The target was a nitrogen fixation protein from Gammaproteobacteria: MKIAIASQNKKSITDHAGRCRKFWLFDIENKAIVGQQLLELSKEQAFHGFSHDSAHPLDQVDMLIAGGMGKGFVNKMAKRNIQAVATTLQDPEQAARAIAAGVLPIKDASENCGCDCGGHHK

The starting binder was a nanobody, numbered sequentially along its chain: QVKLQESGGGLVQPGGSLRLSCASSVPISSFYLMGWYRQAPGKQRELVAGINTEGDTIYADSVKGRFTISRDDAKNTVFLQMNSLTTEDTAVYYCNAQVFPGPLSLAYWGQGTQVTVSS

This is the structural model for those sequences.
Amino acid sequence: MKIAIASQNKKSITDHAGRCRKFWLFDIENKAIVGQQLLELSKEQAFHGFSHDSAHPLDQVDMLIAGGMGKGFVNKMAKRNIQAVATTLQDPEQAARAIAAGVLPIKDASENCGCDCGGHHK
Amino acid sequence: QVKLQESGGGLVQPGGSLRLSCASSVPISSFYLMGWYRQAPGKQRELVAGINTEGDTIYADSVKGRFTISRDDAKNTVFLQMNSLTTEDTAVYYCNAQVFPGPLSLAYWGQGTQVTVSS
Repeated sequence: MKIAIASQNKKSITDHAGRCRKFWLFDIENKAIVGQQLLELSKEQAFHGFSHDSAHPLDQVDMLIAGGMGKGFVNKMAKRNIQAVATTLQDPEQAARAIAAGVLPIKDASENCGCDCGGHHK
Repeated sequence: QVKLQESGGGLVQPGGSLRLSCASSVPISSFYLMGWYRQAPGKQRELVAGINTEGDTIYADSVKGRFTISRDDAKNTVFLQMNSLTTEDTAVYYCNAQVFPGPLSLAYWGQGTQVTVSS
């Protein structure tokens, strides 16, 4: 299983994935992390404004993790066979270990921000 | 239909202990993850601990080593043993159950139980 974690500053999980260009990729096998790499998208490859019909570098992952996301983004990822989830965790490696152990805490639909509020990150 | 009933909250002195219980109206083996969140006045709700069907756990750094989450599938109950309490542990504690790991996952919440740590 391969996962992407939105991390624009490379240290914490980004609250909104749509404008994020930096993602930690983790490879998970047998409940363990077996690989890690940084994926950097070009400006044109950020999901905000990206064409649904074009192939994307993140189409290689099974899951995409951020600190928040709207229902529209979830649906766009589902069309790419990517399970998008929002977590309350702040540390990318902790989140990857939680996914590997099957204990990732997930924000429910009522706790997710439904918009990209003018590009402001929080 | 799914109901979560918390119990065991109350007033305790610093250094004391409390044990919270969360009884489910349905088998707890049906949930991806059960756990506890807490919310202090003026603060965001935060994860305290979680446990899955295989017994794997996650803890917030602030409670690690002091709190222990456990489950009893026969009683459909999840427990939180809270030791070495400090005033910073004062909050409303909520039981949470998540059905499956996804953003459209159905989550159930208890009503909350007050824990107050005061000298």

All structures and binding effects described here came from computation, and none was measured.

## Variant 1: Y32W

The first swap was Y32W, in the binder's CDR1. Y32 lay against target G102 and hydrogen-bonded to the backbone of target L104.

Swapping in tryptophan was predicted to leave the nanobody a far weaker binder. The variant could not be placed reliably on the target. Tryptophan is broader than tyrosine and lacks its hydroxyl, so both the fit and the hydrogen bond may have suffered. The starting design remained the template, the best design so far and the base for the next swap.

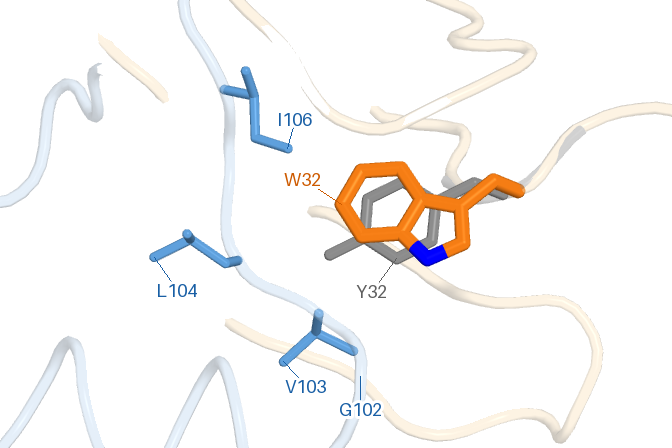
Y32W near target G102, V103, L104 and I106, overlaid on the template's pose, with the old side chain gray, the new one orange and target residues blue. The close-ups each come from a single predicted structure, whose polar contacts are dashed; only those that persist from model to model count as bonds in the text.

## Variant 2: Y32M, T57F, Q98I and P101Y

Four swaps came together: Y32M, T57F, Q98I and P101Y. Besides the contacts of Y32, the template had T57 in CDR2 grazing target V103. In CDR3, Q98 touched target I106 and hydrogen-bonded to its backbone, while the backbone of P101 bonded to target Q83.

If tested, this variant was expected to come out far behind the template. No dependable complex emerged. Methionine and isoleucine cannot reproduce the polar bonds of tyrosine and glutamine, but no single swap could be blamed.

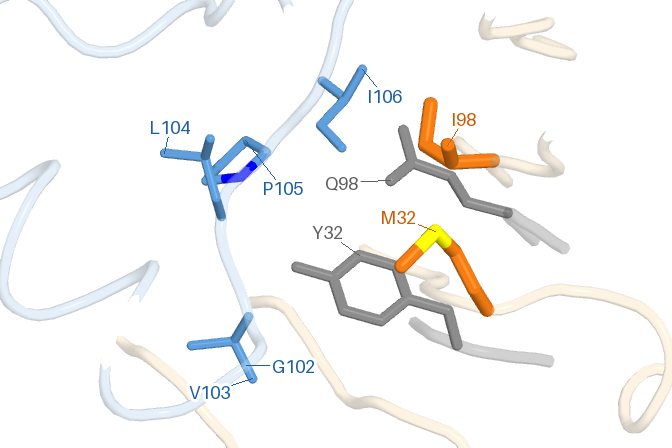
Y32M and Q98I beside target residues G102 to I106.

## Variant 3: N52V

N52V altered a CDR2 asparagine that hydrogen-bonded to the backbone of target A101 and G102 and rested on target V103.

With valine there, the binder's predicted rank was far below the template's, and its position on the target was uncertain. Valine is similar in size but has no amide, so it probably left the target's backbone groups without a partner.

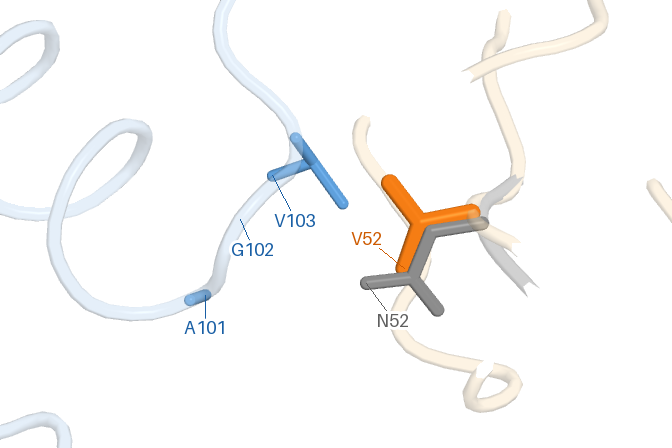
N52V near target A101, G102 and V103, overlaid on the template's pose.

## Variant 4: D56W

The swap D56W, also in CDR2, replaced an aspartate that formed a salt bridge with target K31.

Given this swap, the variant was expected to roughly equal the template in binding. W56 lay against target K31 and A101. An aromatic ring can cover the hydrocarbon stem of a lysine, and that packing may have offset the lost charge pair. The template kept D56.

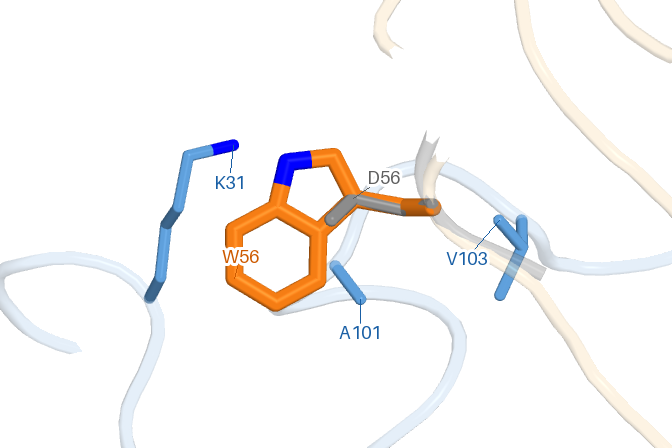
D56W with target K31, A101 and V103.

## Variant 5: L33Q

L33Q changed the CDR1 leucine that sat against target V103.

Adding this swap made the predicted binding much weaker, and the variant found no convincing position. An amide pressed against valine would give up water without gaining a hydrogen bond, a plausible cost of replacing a hydrocarbon side chain here.

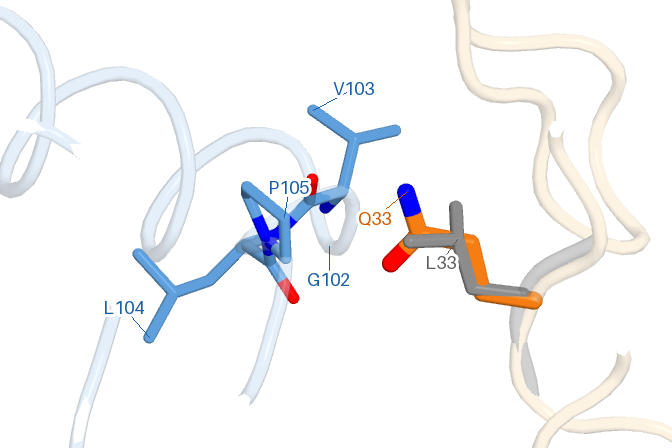
L33Q near target G102 to P105, overlaid on the template's pose.

## Variant 6: L33H

L33H put a histidine in place of the same leucine, the partner of target V103.

The computed call was far worse than the template. Again the complex was poorly defined. Histidine is both polar and flat, so either its chemistry or its shape could have suited the valine less well than branched leucine did.

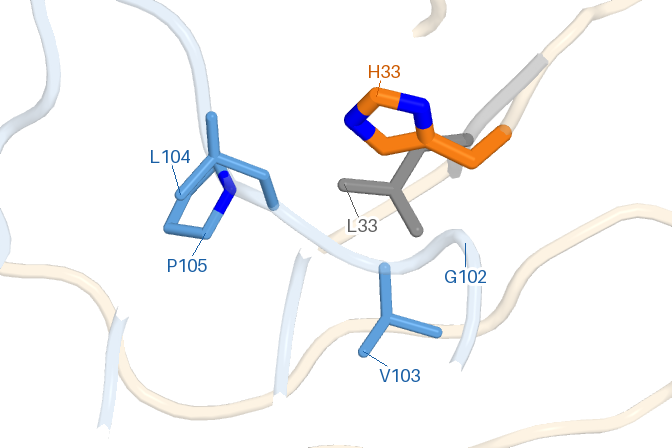
L33H near target G102 to P105, overlaid on the template's pose.

## Variant 7: L104F

The swap L104F was in the binder's CDR3, where the leucine leaned on K71 in a target helix.

Swapping in phenylalanine was predicted to give a stronger binder. F104 settled against target M69, A86, A109 and N112, while binder E54 lost its salt bridge to target K31. The larger ring apparently reached a mostly nonpolar patch that leucine had not used. This variant became the template.

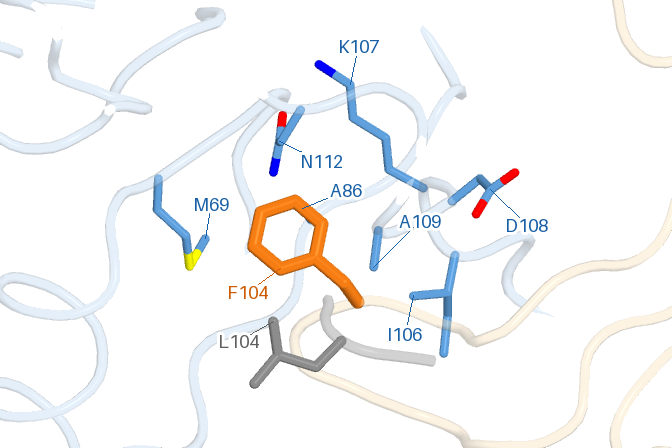
L104F among target M69, A86, I106 to A109 and N112, with the old binder overlaid on the new pose.

## Variant 8: Y32L

Y32L returned to the CDR1 tyrosine, which in the new template touched target I106 and still hydrogen-bonded to the backbone of target L104.

In a test, the variant would be expected to finish well behind the template. It had no trustworthy binding geometry. Leucine retained hydrophobic character but had neither the reach nor the hydroxyl of tyrosine, which suggested that a greasy side chain alone was insufficient.

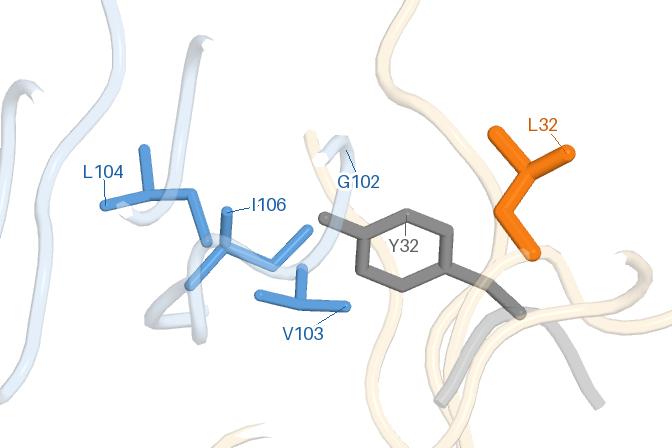
Y32L with target G102, V103, L104 and I106.

## Variant 9: L33F

L33F enlarged the CDR1 leucine, which now contacted both V103 and P105 of the target.

With phenylalanine, the binder likely ranked far below the template, and no clear docking arrangement was found. Since this replacement was nonpolar, polarity could not account for every result at position 33. Leucine's size and branched shape probably mattered too.

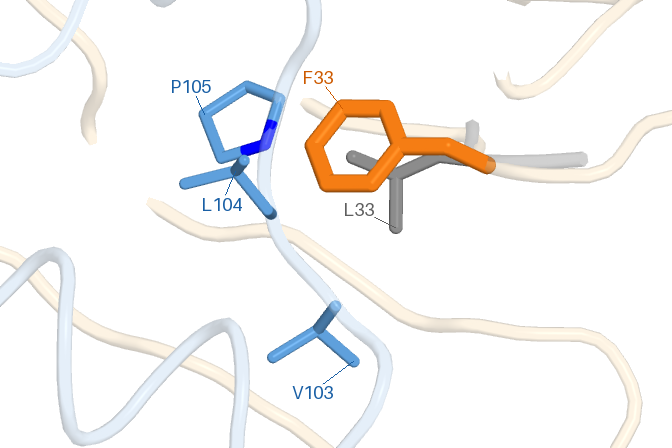
L33F with target V103, L104 and P105.

## Variant 10: L33M, Q98W, P103H and F104Y

This variant combined L33M, Q98W, P103H and F104Y. In the template, L33 met target V103 and P105, and Q98 held target I106 by packing and a hydrogen bond. Binder P103 touched target V74 and made a backbone-to-backbone bond with target A86, while F104 occupied the patch around target M69 and A109.

Given these swaps, the variant was expected to fall far short of the template. Its placement was unresolved. Several fitted side chains had changed at once, and their separate effects could not be told apart.

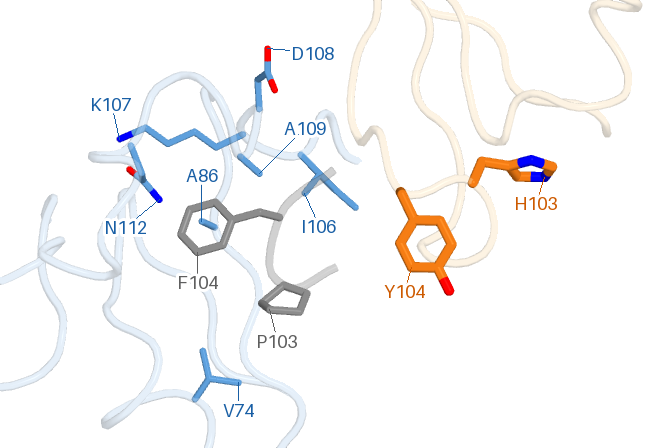
F104Y and P103H near target V74, A86, I106 to A109 and N112, overlaid on the template's pose.

## Variant 11: Y32S

Y32S shortened the tyrosine that touched target I106 and bonded to the backbone of target L104.

Adding serine weakened the predicted binding. S32 only brushed target G102, and the binder shifted. Binder Y37 reached target T88, Q98 bonded to the backbone of target L104, and E54 regained target K31, but binder P103 and F104 lost target V74 and A109, respectively. Serine's hydroxyl was presumably too close to its own backbone to do tyrosine's job, although its small size may have allowed the rearrangement.

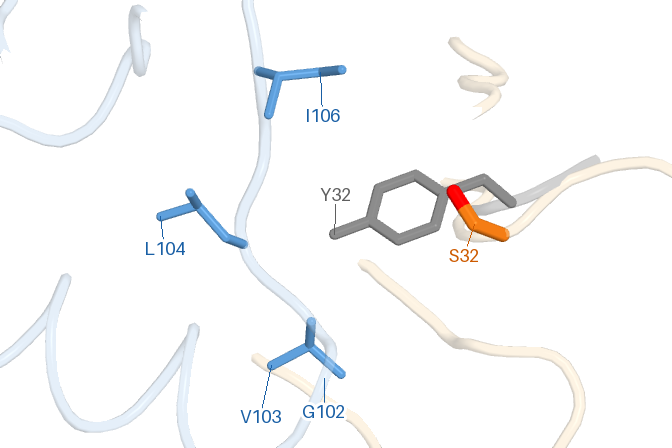
Y32S with target G102, V103, L104 and I106.

## Variant 12: S105R

S105R changed a CDR3 serine that lay against target I106 and made backbone-to-backbone hydrogen bonds with target K107 and A109.

The predicted verdict was much worse. R105 still touched I106 and bonded to the backbone of K107, but the link to A109 was gone. Binder P103, F104 and A107 also lost their packing on target V74, A109 and D108, respectively, and gains at binder N52, E54 and F100 did not compensate. The long side chain probably disturbed the close fit of CDR3.

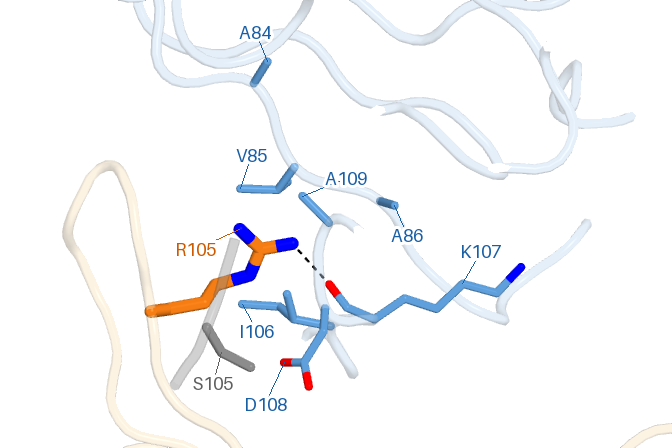
S105R among target A84 to A86 and I106 to A109, with the old binder overlaid on the new pose.

## Variant 13: I58K

The swap I58K replaced a CDR2 isoleucine resting on target V103 and P105.

Swapping in lysine was expected to leave a much weaker binder, and the modelled complex was unreliable. Valine and proline side chains offer nothing to balance a charge, so lysine was probably a poor substitute for compact hydrophobic packing.

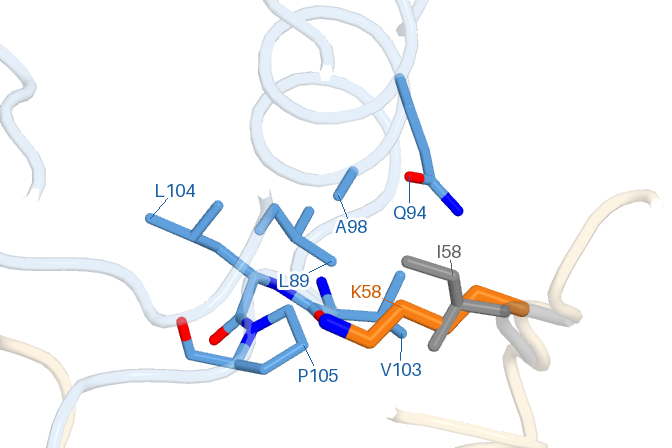
I58K near target L89, Q94, A98 and V103 to P105, overlaid on the template's pose.

## Variant 14: S105A

S105A removed the hydroxyl from the serine that touched target I106 and paired its backbone with target K107 and A109.

If tested, the variant was expected to come out ahead of the template. A105 kept all of these contacts, and binder N52 regained its bond to the backbone of target A101. The hydrogen bonds at position 105 belonged to the main chain, so the hydroxyl was apparently dispensable, and a methyl group may have better suited the neighboring isoleucine. This variant became the template.

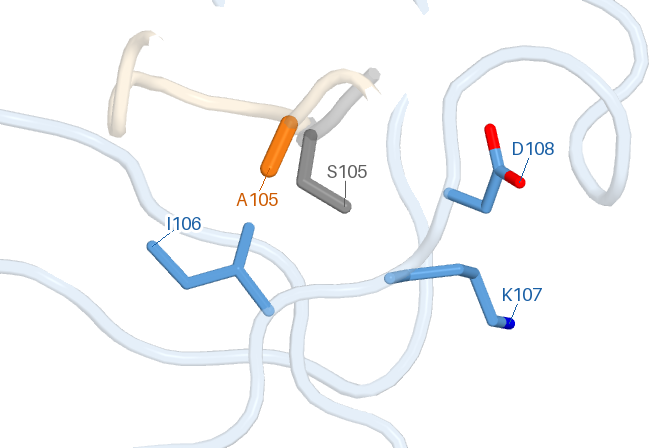
S105A with target I106, K107 and D108.

## Variant 15: P101R

P101R replaced a CDR3 proline that by now made only glancing contact with target I106.

With arginine, the binder's predicted rank was alongside the template's. R101 found no lasting partner, and the pose moved. Binder F100 gained target V85 and I106, and binder P103 gained target A78, while binder I58, P103 and F104 lost target L89, A86 and M69, respectively. The side chain probably faced solvent, and the other changes seemed to cancel. The swap was not retained.

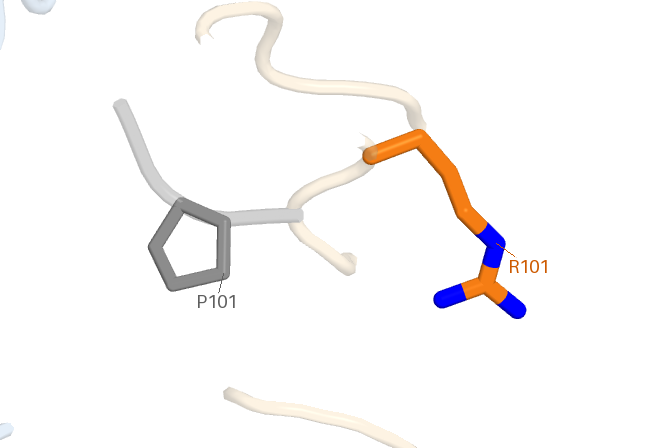
P101R, with the old binder overlaid on the new pose and no target residue near enough to draw.

## Variant 16: V99A, P101E, F104Q and A107V

All four swaps, V99A, P101E, F104Q and A107V, were in CDR3. V99 had no regular target partner, and P101 skimmed target I106. F104 touched target M69, A86, K107, A109 and N112, and A107 touched target D108.

Given this combination, the variant was expected to surpass the template. Q104 turned to the target helix, lying against K71 and V74 and hydrogen-bonding to N75 and the backbone of K71. V107 covered target I106, K107 and D108, while A99 grazed I106 and E101 had no consistent contact.

Elsewhere, binder Q98 gained target P105, and F100 gained target V85 and I106. The contact of I58 with target L89 was lost, as were the backbone bonds from binder P103 to target A86 and from binder A105 to target K107. Polar bonds to the helix and broader packing on the loop could explain the gain, but no swap was isolated. All four entered the template.

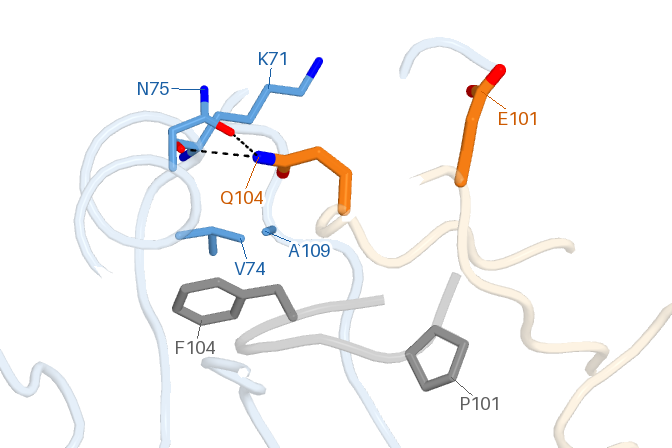
F104Q and P101E with target K71, V74, N75 and A109, the old binder overlaid on the new pose.

## Variant 17: A105E

A105E altered the alanine that sat against target I106 and D108.

Adding glutamate made the predicted binding far weaker. E105 touched target V85 and I106 and bonded to the backbone of target A86, but binder Q104 lost its packing on target V74 and its bond to target K71. Arginine had also fared badly here, so length or charge of either sign seemed to unsettle the neighboring residues.

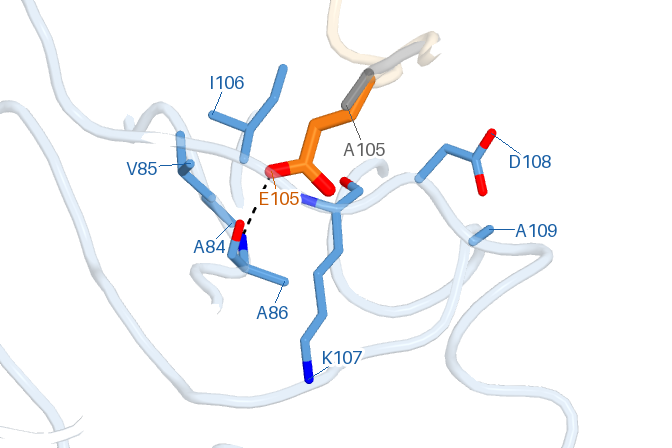
A105E among target A84 to A86 and I106 to A109.

## Variant 18: I28T, D56V, I58Y and V107A

This variant carried I28T, D56V, I58Y and V107A. I28 in CDR1 had no persistent target contact, D56 paired with target K31, I58 rested on target V103, and V107 spanned target I106 to D108.

The computed call was worse than the template. T28 stayed clear of the target. V56 and Y58 both touched target V103, and Y58 hydrogen-bonded to target Q94. A107 retained only D108, through packing and a backbone bond. The lost salt bridge and reduced cover of target I106 and K107 may have outweighed the additions, though the causes could not be separated.

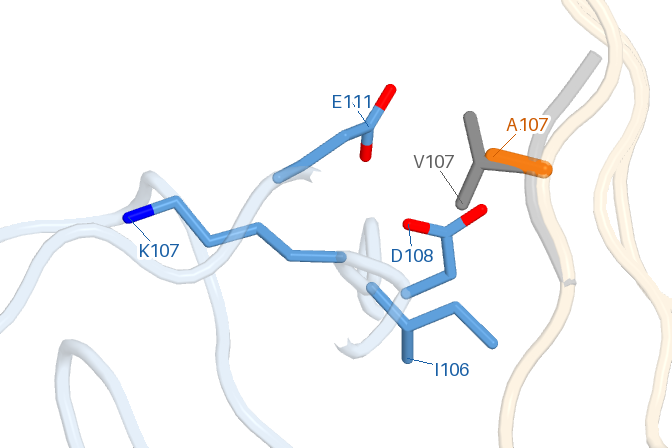
V107A with target I106, K107, D108 and E111.

## The resulting design

Variant 16 was the best overall and was predicted to bind far better than the starting nanobody, with a well-defined interface. It differed from the start by V99A, P101E, L104Q, S105A and A107V, all in CDR3.

Its sequence was: QVKLQESGGGLVQPGGSLRLSCASSVPISSFYLMGWYRQAPGKQRELVAGINTEGDTIYADSVKGRFTISRDDAKNTVFLQMNSLTTEDTAVYYCNAQAFEGPQALVYWGQGTQVTVSS

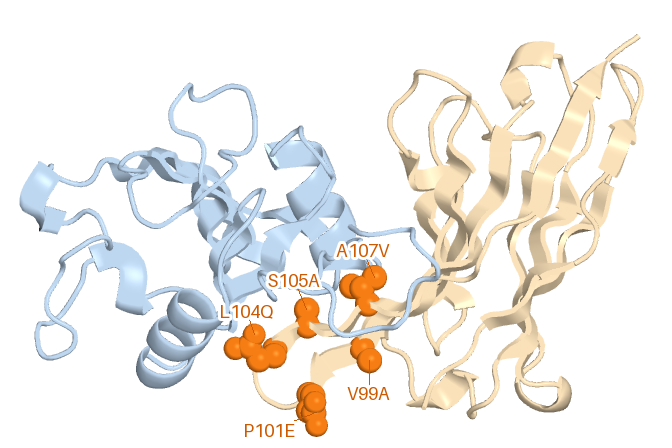
The whole final complex, with the target pale blue, the binder pale orange and the side chains that differ from the start as orange spheres.

## What the predictions favored

The predictions favored a binder that gripped the target loop from G102 to D108, covering its nonpolar side chains and hydrogen-bonding to its backbone. Binder L33, I58 and framework L47 supplied aliphatic packing on target V103 and P105. Y32, N52 and Q98 supplied polar groups for the backbone of target L104, G102 and I106, respectively. Y32, L33 and N52 tolerated none of the single swaps tried, while Q98 was changed only in combinations.

In CDR3, the preferred arrangement surrounded target I106 with F100, a small A105 and V107. Position 104 had alternatives: phenylalanine against the patch near target M69 or, with its accompanying swaps, glutamine bonded to the helix at K71 and N75. Positions 56 and 101 appeared more permissive.

The changes to avoid were replacing Y32, removing the amide at 52, placing polar or aromatic residues at 33, putting lysine at 58, and installing a long charged side chain at 105.